The target was a putative Se/S carrier protein-like domain-containing protein from Eubacteriales, possibly represented by a single domain. Its binding site joined a helical face to neighboring strands and loops.

Target sequence: MQDREYIATFNSTHHALTFERAAKNCNLKIIIMPVPRSIKASCGLAIKFSEDALDDIKSLINEKNLNYSGLYKIEDSNGKKDYIKMLQI

Starting minibinder, 89 residues: PSEEEEARELFEAALEGILSEDVARRVSEMFEGVEPYMPESLFRYILSFAKKLREDYGDEPDYFSDERLRELFRGFKEVAKKEAEEALQ

This is the structural model for those sequences.
């Protein structure tokens, strides 16, 4: 069974790096990357993480008041990826 | 020099303007083989990210270890590889 993946998006590089450092300090497995073009952020960064980290990421966001602009789940269907925006944390 | 070699030299030289000579070389080596196929927008993302990384973490030598550089640039490398594979189809 493959773990579902998620992406957090950011309005600035500073917010992304702050988020990344907070997650790293809590030993959460994350990957900073350019935002996928299908999400249409013109110039932005994203942080990808797996289902295993989702609850901890949500807690960290609330505890540290981390800034992000959106949260998406990734659905992989026949080699195509869809990004479904999650409206609640 | 080959097309691939020219692209790598350009990428490394741009990074040297932002990072130390040694760090620029180590990051450039992570992108070996994909530089000729990298879209200009991704190239500029990588340079912008490198600049912010130096501004925010330039005094923290652990952020420029081989392990940390791999973590920070892995997502960009994955996107660059996907773009290169699509360009070769």
């Amino acid at each position: 069974m493959q773990d579902r993946e998620y992406i957090a998006t950011f309005n600035s590089t500073h917010h992304a790096l702050t988020f990344e450092r907070a997650a790293k300090n809590c030993n959460l497995k994350i990957i900073i990357m350019p935002v996928p073009r299908s999400i249409k952020a013109s110039c932005g960064l994203a942080i990808k993480f797996s289902e295993d980290a989702l609850d901890d990421i949500k807690s960290l966001i609330n505890e540290k008041n981390l800034n992000y602009s959106g949260l998406y789940k990734i659905e992989d269907s026949n080699g195509k990826k869809d990004y479904i925006k999650m409206l609640q944390i | 020099p080959s097309e691939e070699e020219e692209a790598r030299e350009l990428f490394e030289a741009a990074l040297e303007g932002i990072l130390s000579e040694d760090v620029a070389r180590r990051v450039s080596e992570m992108f070996e083989g994909v530089e000729p196929y990298m879209p200009e927008s991704l190239f500029r993302y990588i340079l912008s990210f490198a600049k912010k990384l130096r501004e925010d973490y330039g005094d923290e030598p652990d952020y420029f270890s081989d392990e940390r550089l791999r973590e920070l640039f892995r997502g960009f490398k994955e996107v660059a590889k996907k773009e290169a594979e699509e360009a070769l189809q």

On the target's helical face, Leu17 lay among the polar Thr13, His14 and Thr18 and the charged Glu20, Arg21 and Lys24. Beside it, target Ile31 to Val35, Gly44 and Leu45 formed a largely nonpolar patch. The binder approached mainly through helices 3 and 4. All structures were modeled, and every effect on binding is a prediction drawn from them, not a measurement. Each mutant was made from, and compared with, the best design so far, termed the template.

According to the structural model, Tyr45Gln increased binding. In binder helix 3, the tyrosine had rested against target Pro34 and Cys43 and hydrogen-bonded to the Gly44 backbone. Glutamine kept the hydrogen bond and the Cys43 contact but released Pro34, while binder Phe76 lost target Met33. These contacts did not explain the gain. The mutant became the template.

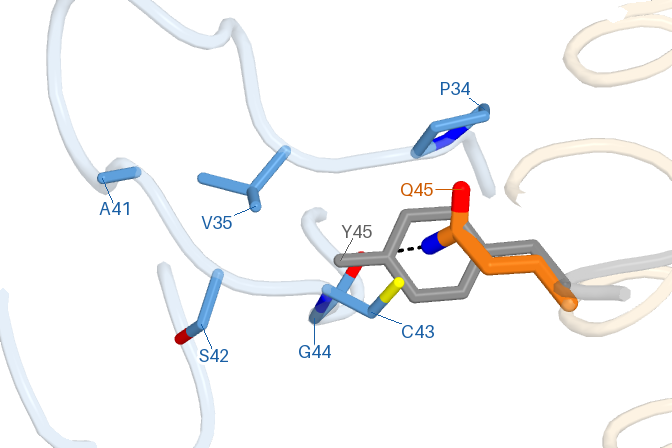
Tyr45Gln beside target Pro34, Cys43 and Gly44, with the old side chain gray, the new one orange and target residues blue. Each close-up shows one of several predicted models, with close polar atoms joined by dashes; the text counts only contacts that most of the models share.

The predicted change in binding for Phe49Trp was a large decrease. The helix 3 phenylalanine had nestled against target Leu17, Ile32 and Leu45. Tryptophan kept these and reached Thr13, but binder Gln45 lost its hydrogen bond and binder Lys52 lost target His14 and Leu17. Although helix 4 gained contacts, the larger ring probably disturbed the fit of helix 3.

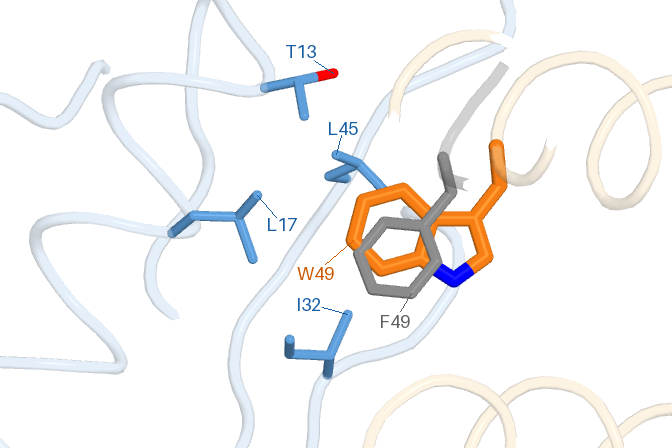
Phe49Trp with target Thr13, Leu17, Ile32 and Leu45.

The Gln45Phe+Phe76His mutant was predicted to be a far weaker binder than the template. Gln45 had hydrogen-bonded to target Gly44, and Phe76, in helix 4, had covered target Pro34 and Leu45. The mutant could not be placed reliably, so its contacts were unknown. A polar histidine may suit that nonpolar patch poorly, but neither mutation was tested alone.

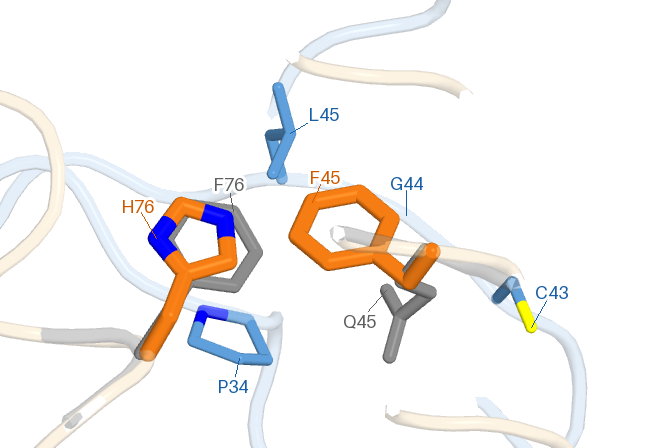
Gln45Phe+Phe76His laid onto the template's pose, with target Pro34, Cys43, Gly44 and Leu45.

In the calculations, Lys52Glu+Leu53His appeared to compromise binding severely. Within helix 3, Lys52 had lain across target Thr13, His14 and Leu17, and Leu53 had also met Leu17. No dependable arrangement of the complex emerged. The charge reversal, the loss of a hydrophobic partner for Leu17, or both could have been responsible.

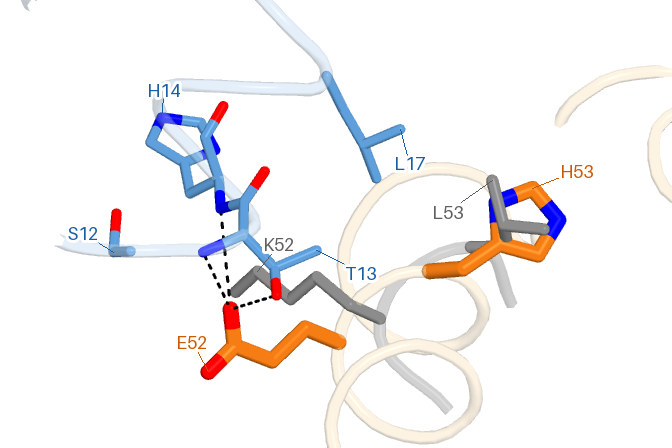
Lys52Glu+Leu53His with target Ser12, Thr13, His14 and Leu17.

The model indicated that Ser41Glu+Lys52Gly increased binding. Both helix 3 positions gave up contact: Ser41 had grazed target Cys43 whereas glutamate found no steady partner, and Gly52 only brushed target Thr13 and Leu17. However, binder Asp56 now settled against target His14 and Leu17, and binder Leu42 against target Pro34. Removing the long lysine may have let the helix seat more closely, although its contribution was not isolated. Both mutations were carried forward into the new template.

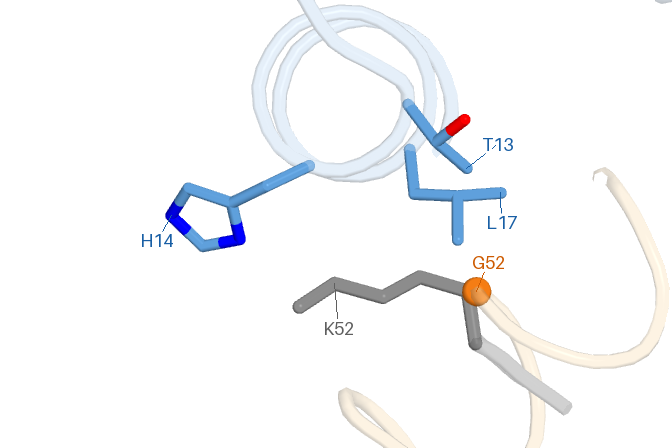
Lys52Gly with target Thr13, His14 and Leu17.

For Leu42Asp+Tyr57Trp, the computed effect was a decrease in binding. Binder position 42 exchanged its packing against target Pro34 for a salt bridge with target Arg37. Farther along helix 3, Tyr57 had leaned on target Leu17 and Arg21 and hydrogen-bonded to the Leu17 backbone, whereas tryptophan made no lasting contact. The new ion pair apparently did not repay these losses.

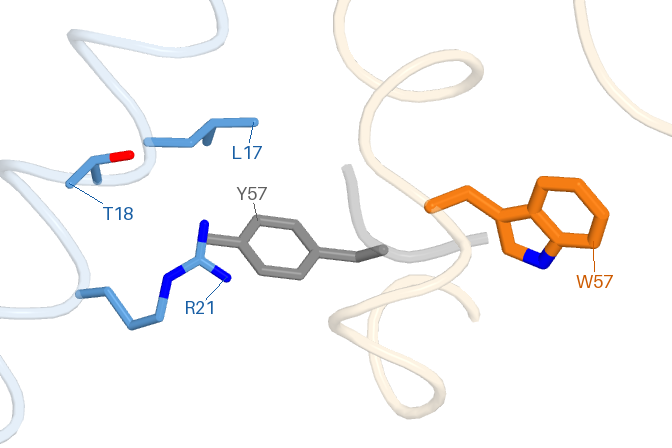
Tyr57Trp with target Leu17, Thr18 and Arg21.

The Glu60Gln+Arg68Tyr mutant was modeled as a much weaker binder than the template. Glu60, in a binder loop, had formed a salt bridge with target Arg21, and Arg68, in helix 4, another with target Glu20. Glutamine disengaged, while tyrosine hydrogen-bonded to Glu20 and still lay against target Lys24. Losing the salt bridges probably outweighed any relief from removing a positive charge near Lys24.

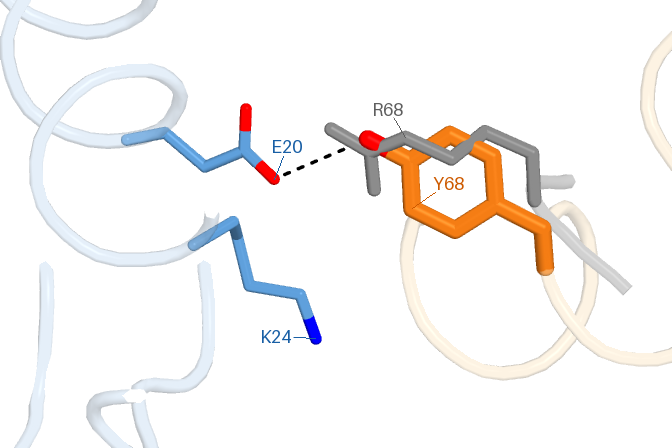
Arg68Tyr with target Glu20 and Lys24.

As modeled, Asp56Leu appeared to weaken binding. Leucine preserved the packing of this helix 3 position against target His14 and Leu17 but could not reproduce the aspartate's hydrogen bond to His14. This single mutation suggested that a polar partner for the histidine was worth more than added hydrophobic surface.

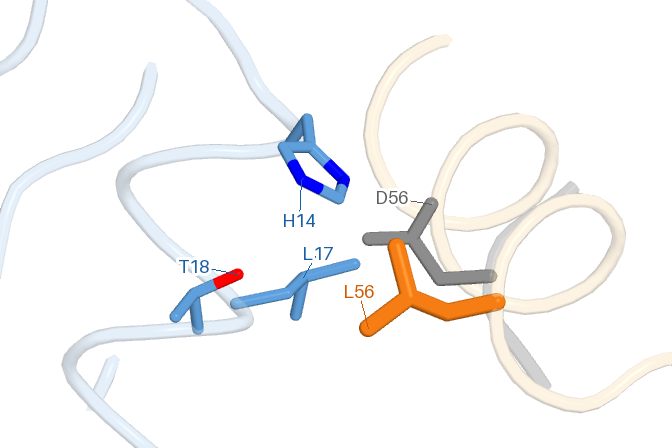
Asp56Leu with target His14, Leu17 and Thr18.

According to the model, Asp56Ile+Tyr63His decreased binding. Isoleucine likewise retained the packing and forfeited the hydrogen bond to target His14. In the binder loop, Tyr63 had hydrogen-bonded to target Glu20, whereas the shorter histidine had no steady partner. Binder Tyr57 and Phe76 also lost their packing against target Leu17 and Met33, respectively, so the cost may have been shared among several positions.

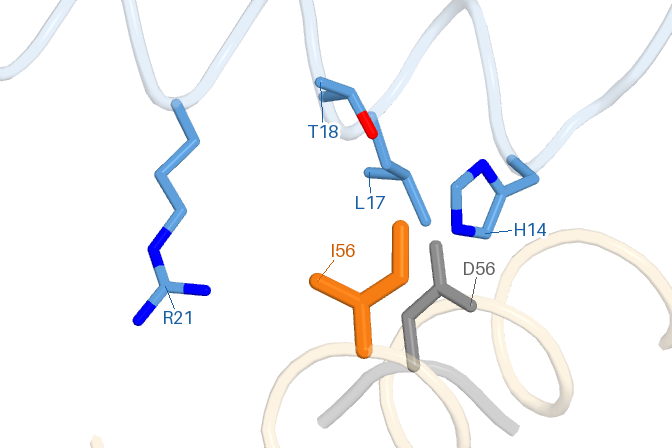
Asp56Ile with target His14, Leu17, Thr18 and Arg21.

The predicted change in binding for Lys82Glu was negligible. Neither side chain at this helix 4 position engaged the target consistently, which probably explained why reversing the charge mattered so little. The template kept its lysine.

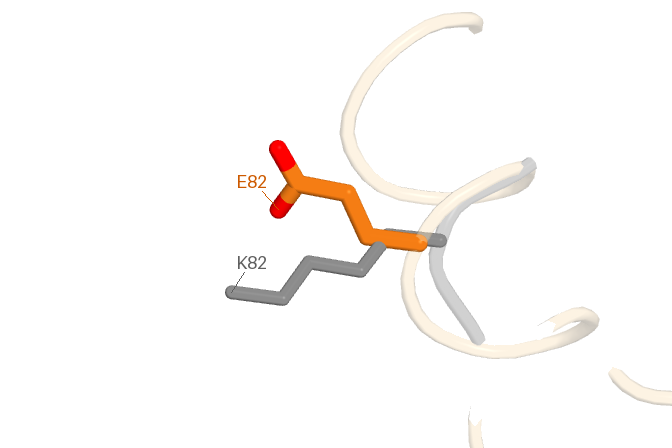
Lys82Glu, with no target residue close enough to be drawn.

The Gly75Trp mutant was expected to bind far more weakly than the template. Gly75, in helix 4, had skimmed the target strand from Ile31 to Pro34, and with tryptophan there the model found no convincing placement for the binder. The helix probably passed too close to the strand to admit a bulky side chain.

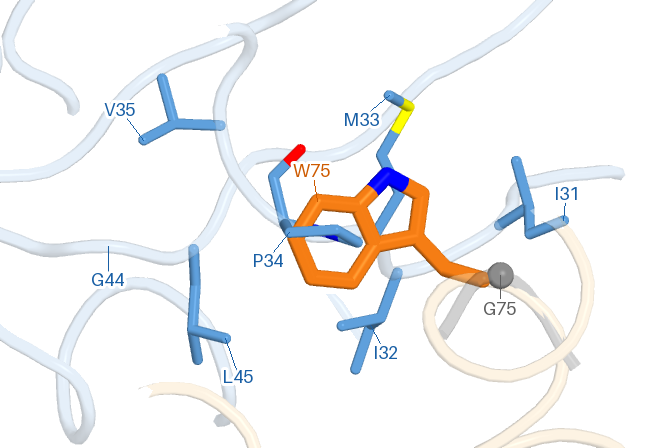
Gly75Trp laid onto the template's pose, with target Ile31 to Val35, Gly44 and Leu45.

In the calculations, Glu6Arg appeared to be neutral. The position lay in binder helix 1, outside the contact surface, and neither glutamate nor arginine held a target residue. The mutation was not retained.

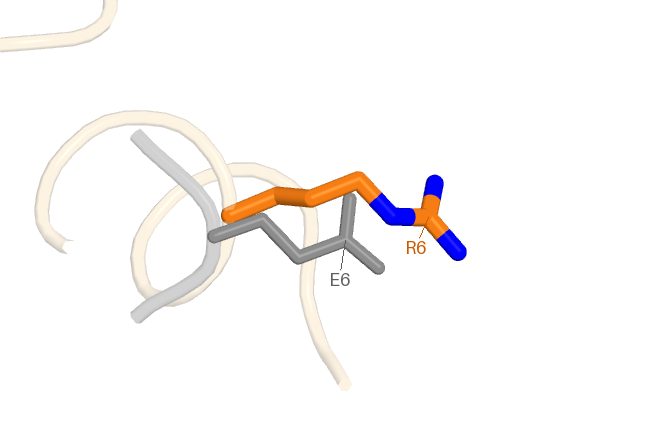
Glu6Arg, with no target residue near enough to be shown.

The structural model indicated that Arg8Glu+Asp56Ile reduced binding. Position 8, in helix 1, had no stable target contact before or after. Ile56 again lacked the hydrogen bond to target His14, while binder Tyr57 and Arg68 lost their packing against target Leu17 and Lys24, respectively. Given the earlier replacements of Asp56, that position was the likelier cause.

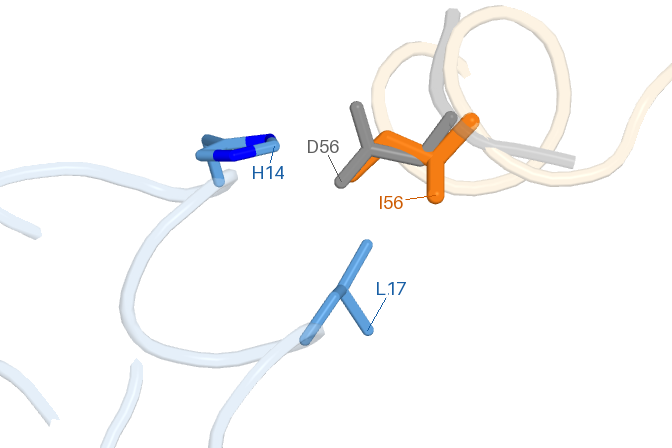
Asp56Ile with target His14 and Leu17.

For Gly52Phe+Arg74Ile, the computed change was a decrease in binding. Phenylalanine covered target Thr13, His14 and Leu17, much as the original lysine had, but binder Leu53 lost Leu17, and binder Asp56 lost both its packing and its hydrogen bond with His14. In helix 4, Ile74 only grazed target Ile31, on which the arginine had rested. Bulk at position 52 seemed to displace useful neighbors, although the change at 74 may also have contributed.

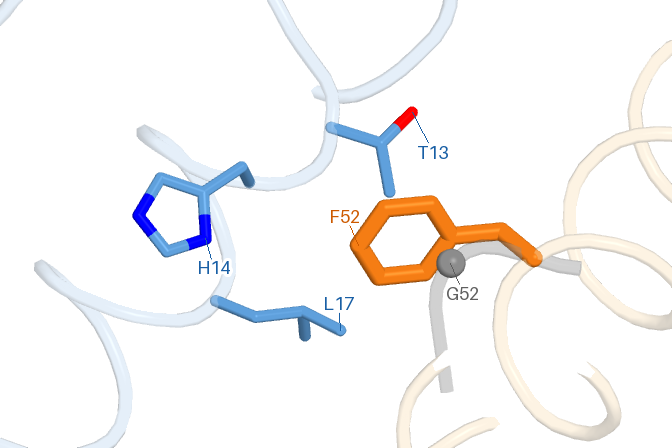
Gly52Phe with target Thr13, His14 and Leu17.

The Leu53Val+Val79Trp mutant was a weaker predicted binder than the template. Val53 still touched target Leu17. In helix 4, Trp79 extended the valine's contact with target Pro34 to Met33 and Pro36, but binder Leu42 lost Pro34. The indole may have crowded out Leu42, or the shorter side chain at 53 may have fitted less snugly.

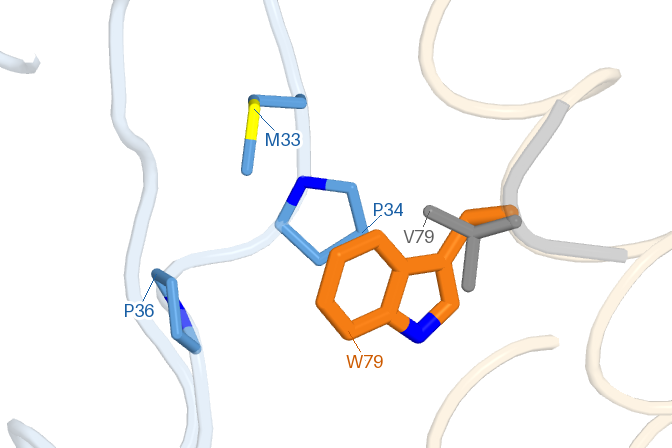
Val79Trp with target Met33, Pro34 and Pro36.

As modeled, Gln45Met+Phe76Leu appeared to impair binding severely. Gln45, which in this template rested only on target Pro34, gave way to a methionine that also reached Cys43, Gly44 and Leu45. Leu76 kept target Pro34 but lost Met33 and Leu45. Elsewhere, binder Glu41 gained target Cys43, while binder Leu42 and Arg74 lost target Pro34 and Ile31, respectively. The added contacts apparently could not replace the aromatic ring at 76, though the two mutations were not separated.

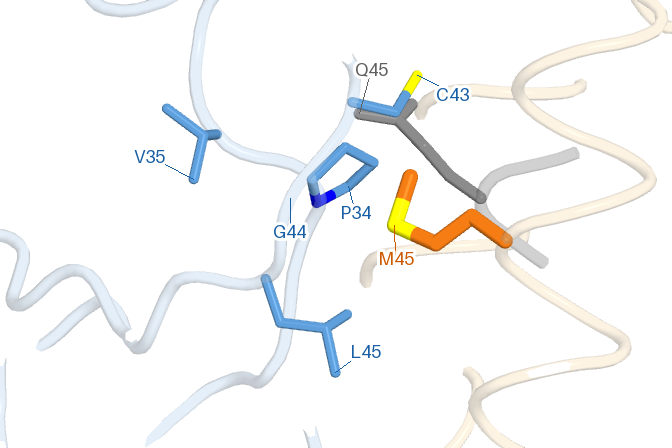
Gln45Met with target Pro34, Cys43, Gly44 and Leu45.

The best design in the series was Ser41Glu+Tyr45Gln+Lys52Gly, which was predicted to bind far better than the starting minibinder.

Final sequence: PSEEEEARELFEAALEGILSEDVARRVSEMFEGVEPYMPEELFRQILSFAKGLREDYGDEPDYFSDERLRELFRGFKEVAKKEAEEALQ

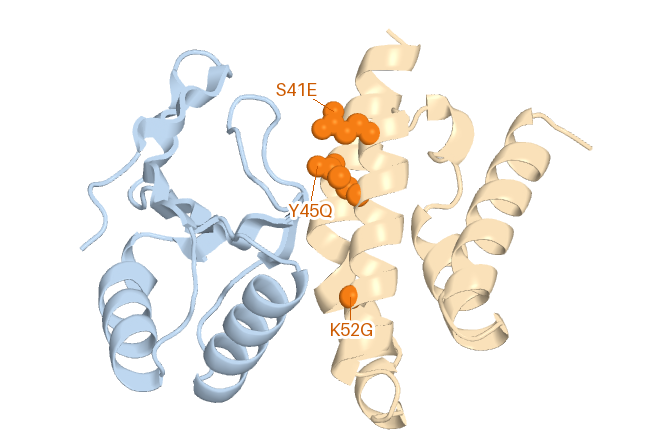
The whole final complex, with the target pale blue, the binder pale orange and the side chains that differ from the start as orange spheres.

Overall, the predictions favored a hydrophobic center bordered by matched polar groups. Binder Phe49, Leu53 and Tyr57 gathered around target Leu17, with Phe49 also reaching Ile32 and Leu45, while binder Leu42, Gln45, Phe76 and Val79 surrounded target Pro34. Phenylalanine was the favored residue at 49 and 76, and glutamine outranked tyrosine at 45. Along the target helix, the models favored hydrogen bonds from binder Asp56, Tyr57 and Tyr63 to target His14, the Leu17 backbone and Glu20, respectively, and salt bridges from binder Glu60, Arg68 and Glu71 to target Arg21, Glu20 and Lys24. Glycine suited binder positions 52 and 75, where the partners seemed to approach closely. Many of these preferences rested on paired mutations, and Glu71 was never varied. Within those limits, the predictions argued against bulk at the two glycines, tryptophan at the interface positions tested, hydrophobic replacements for Asp56, and removal of the charges facing the target helix.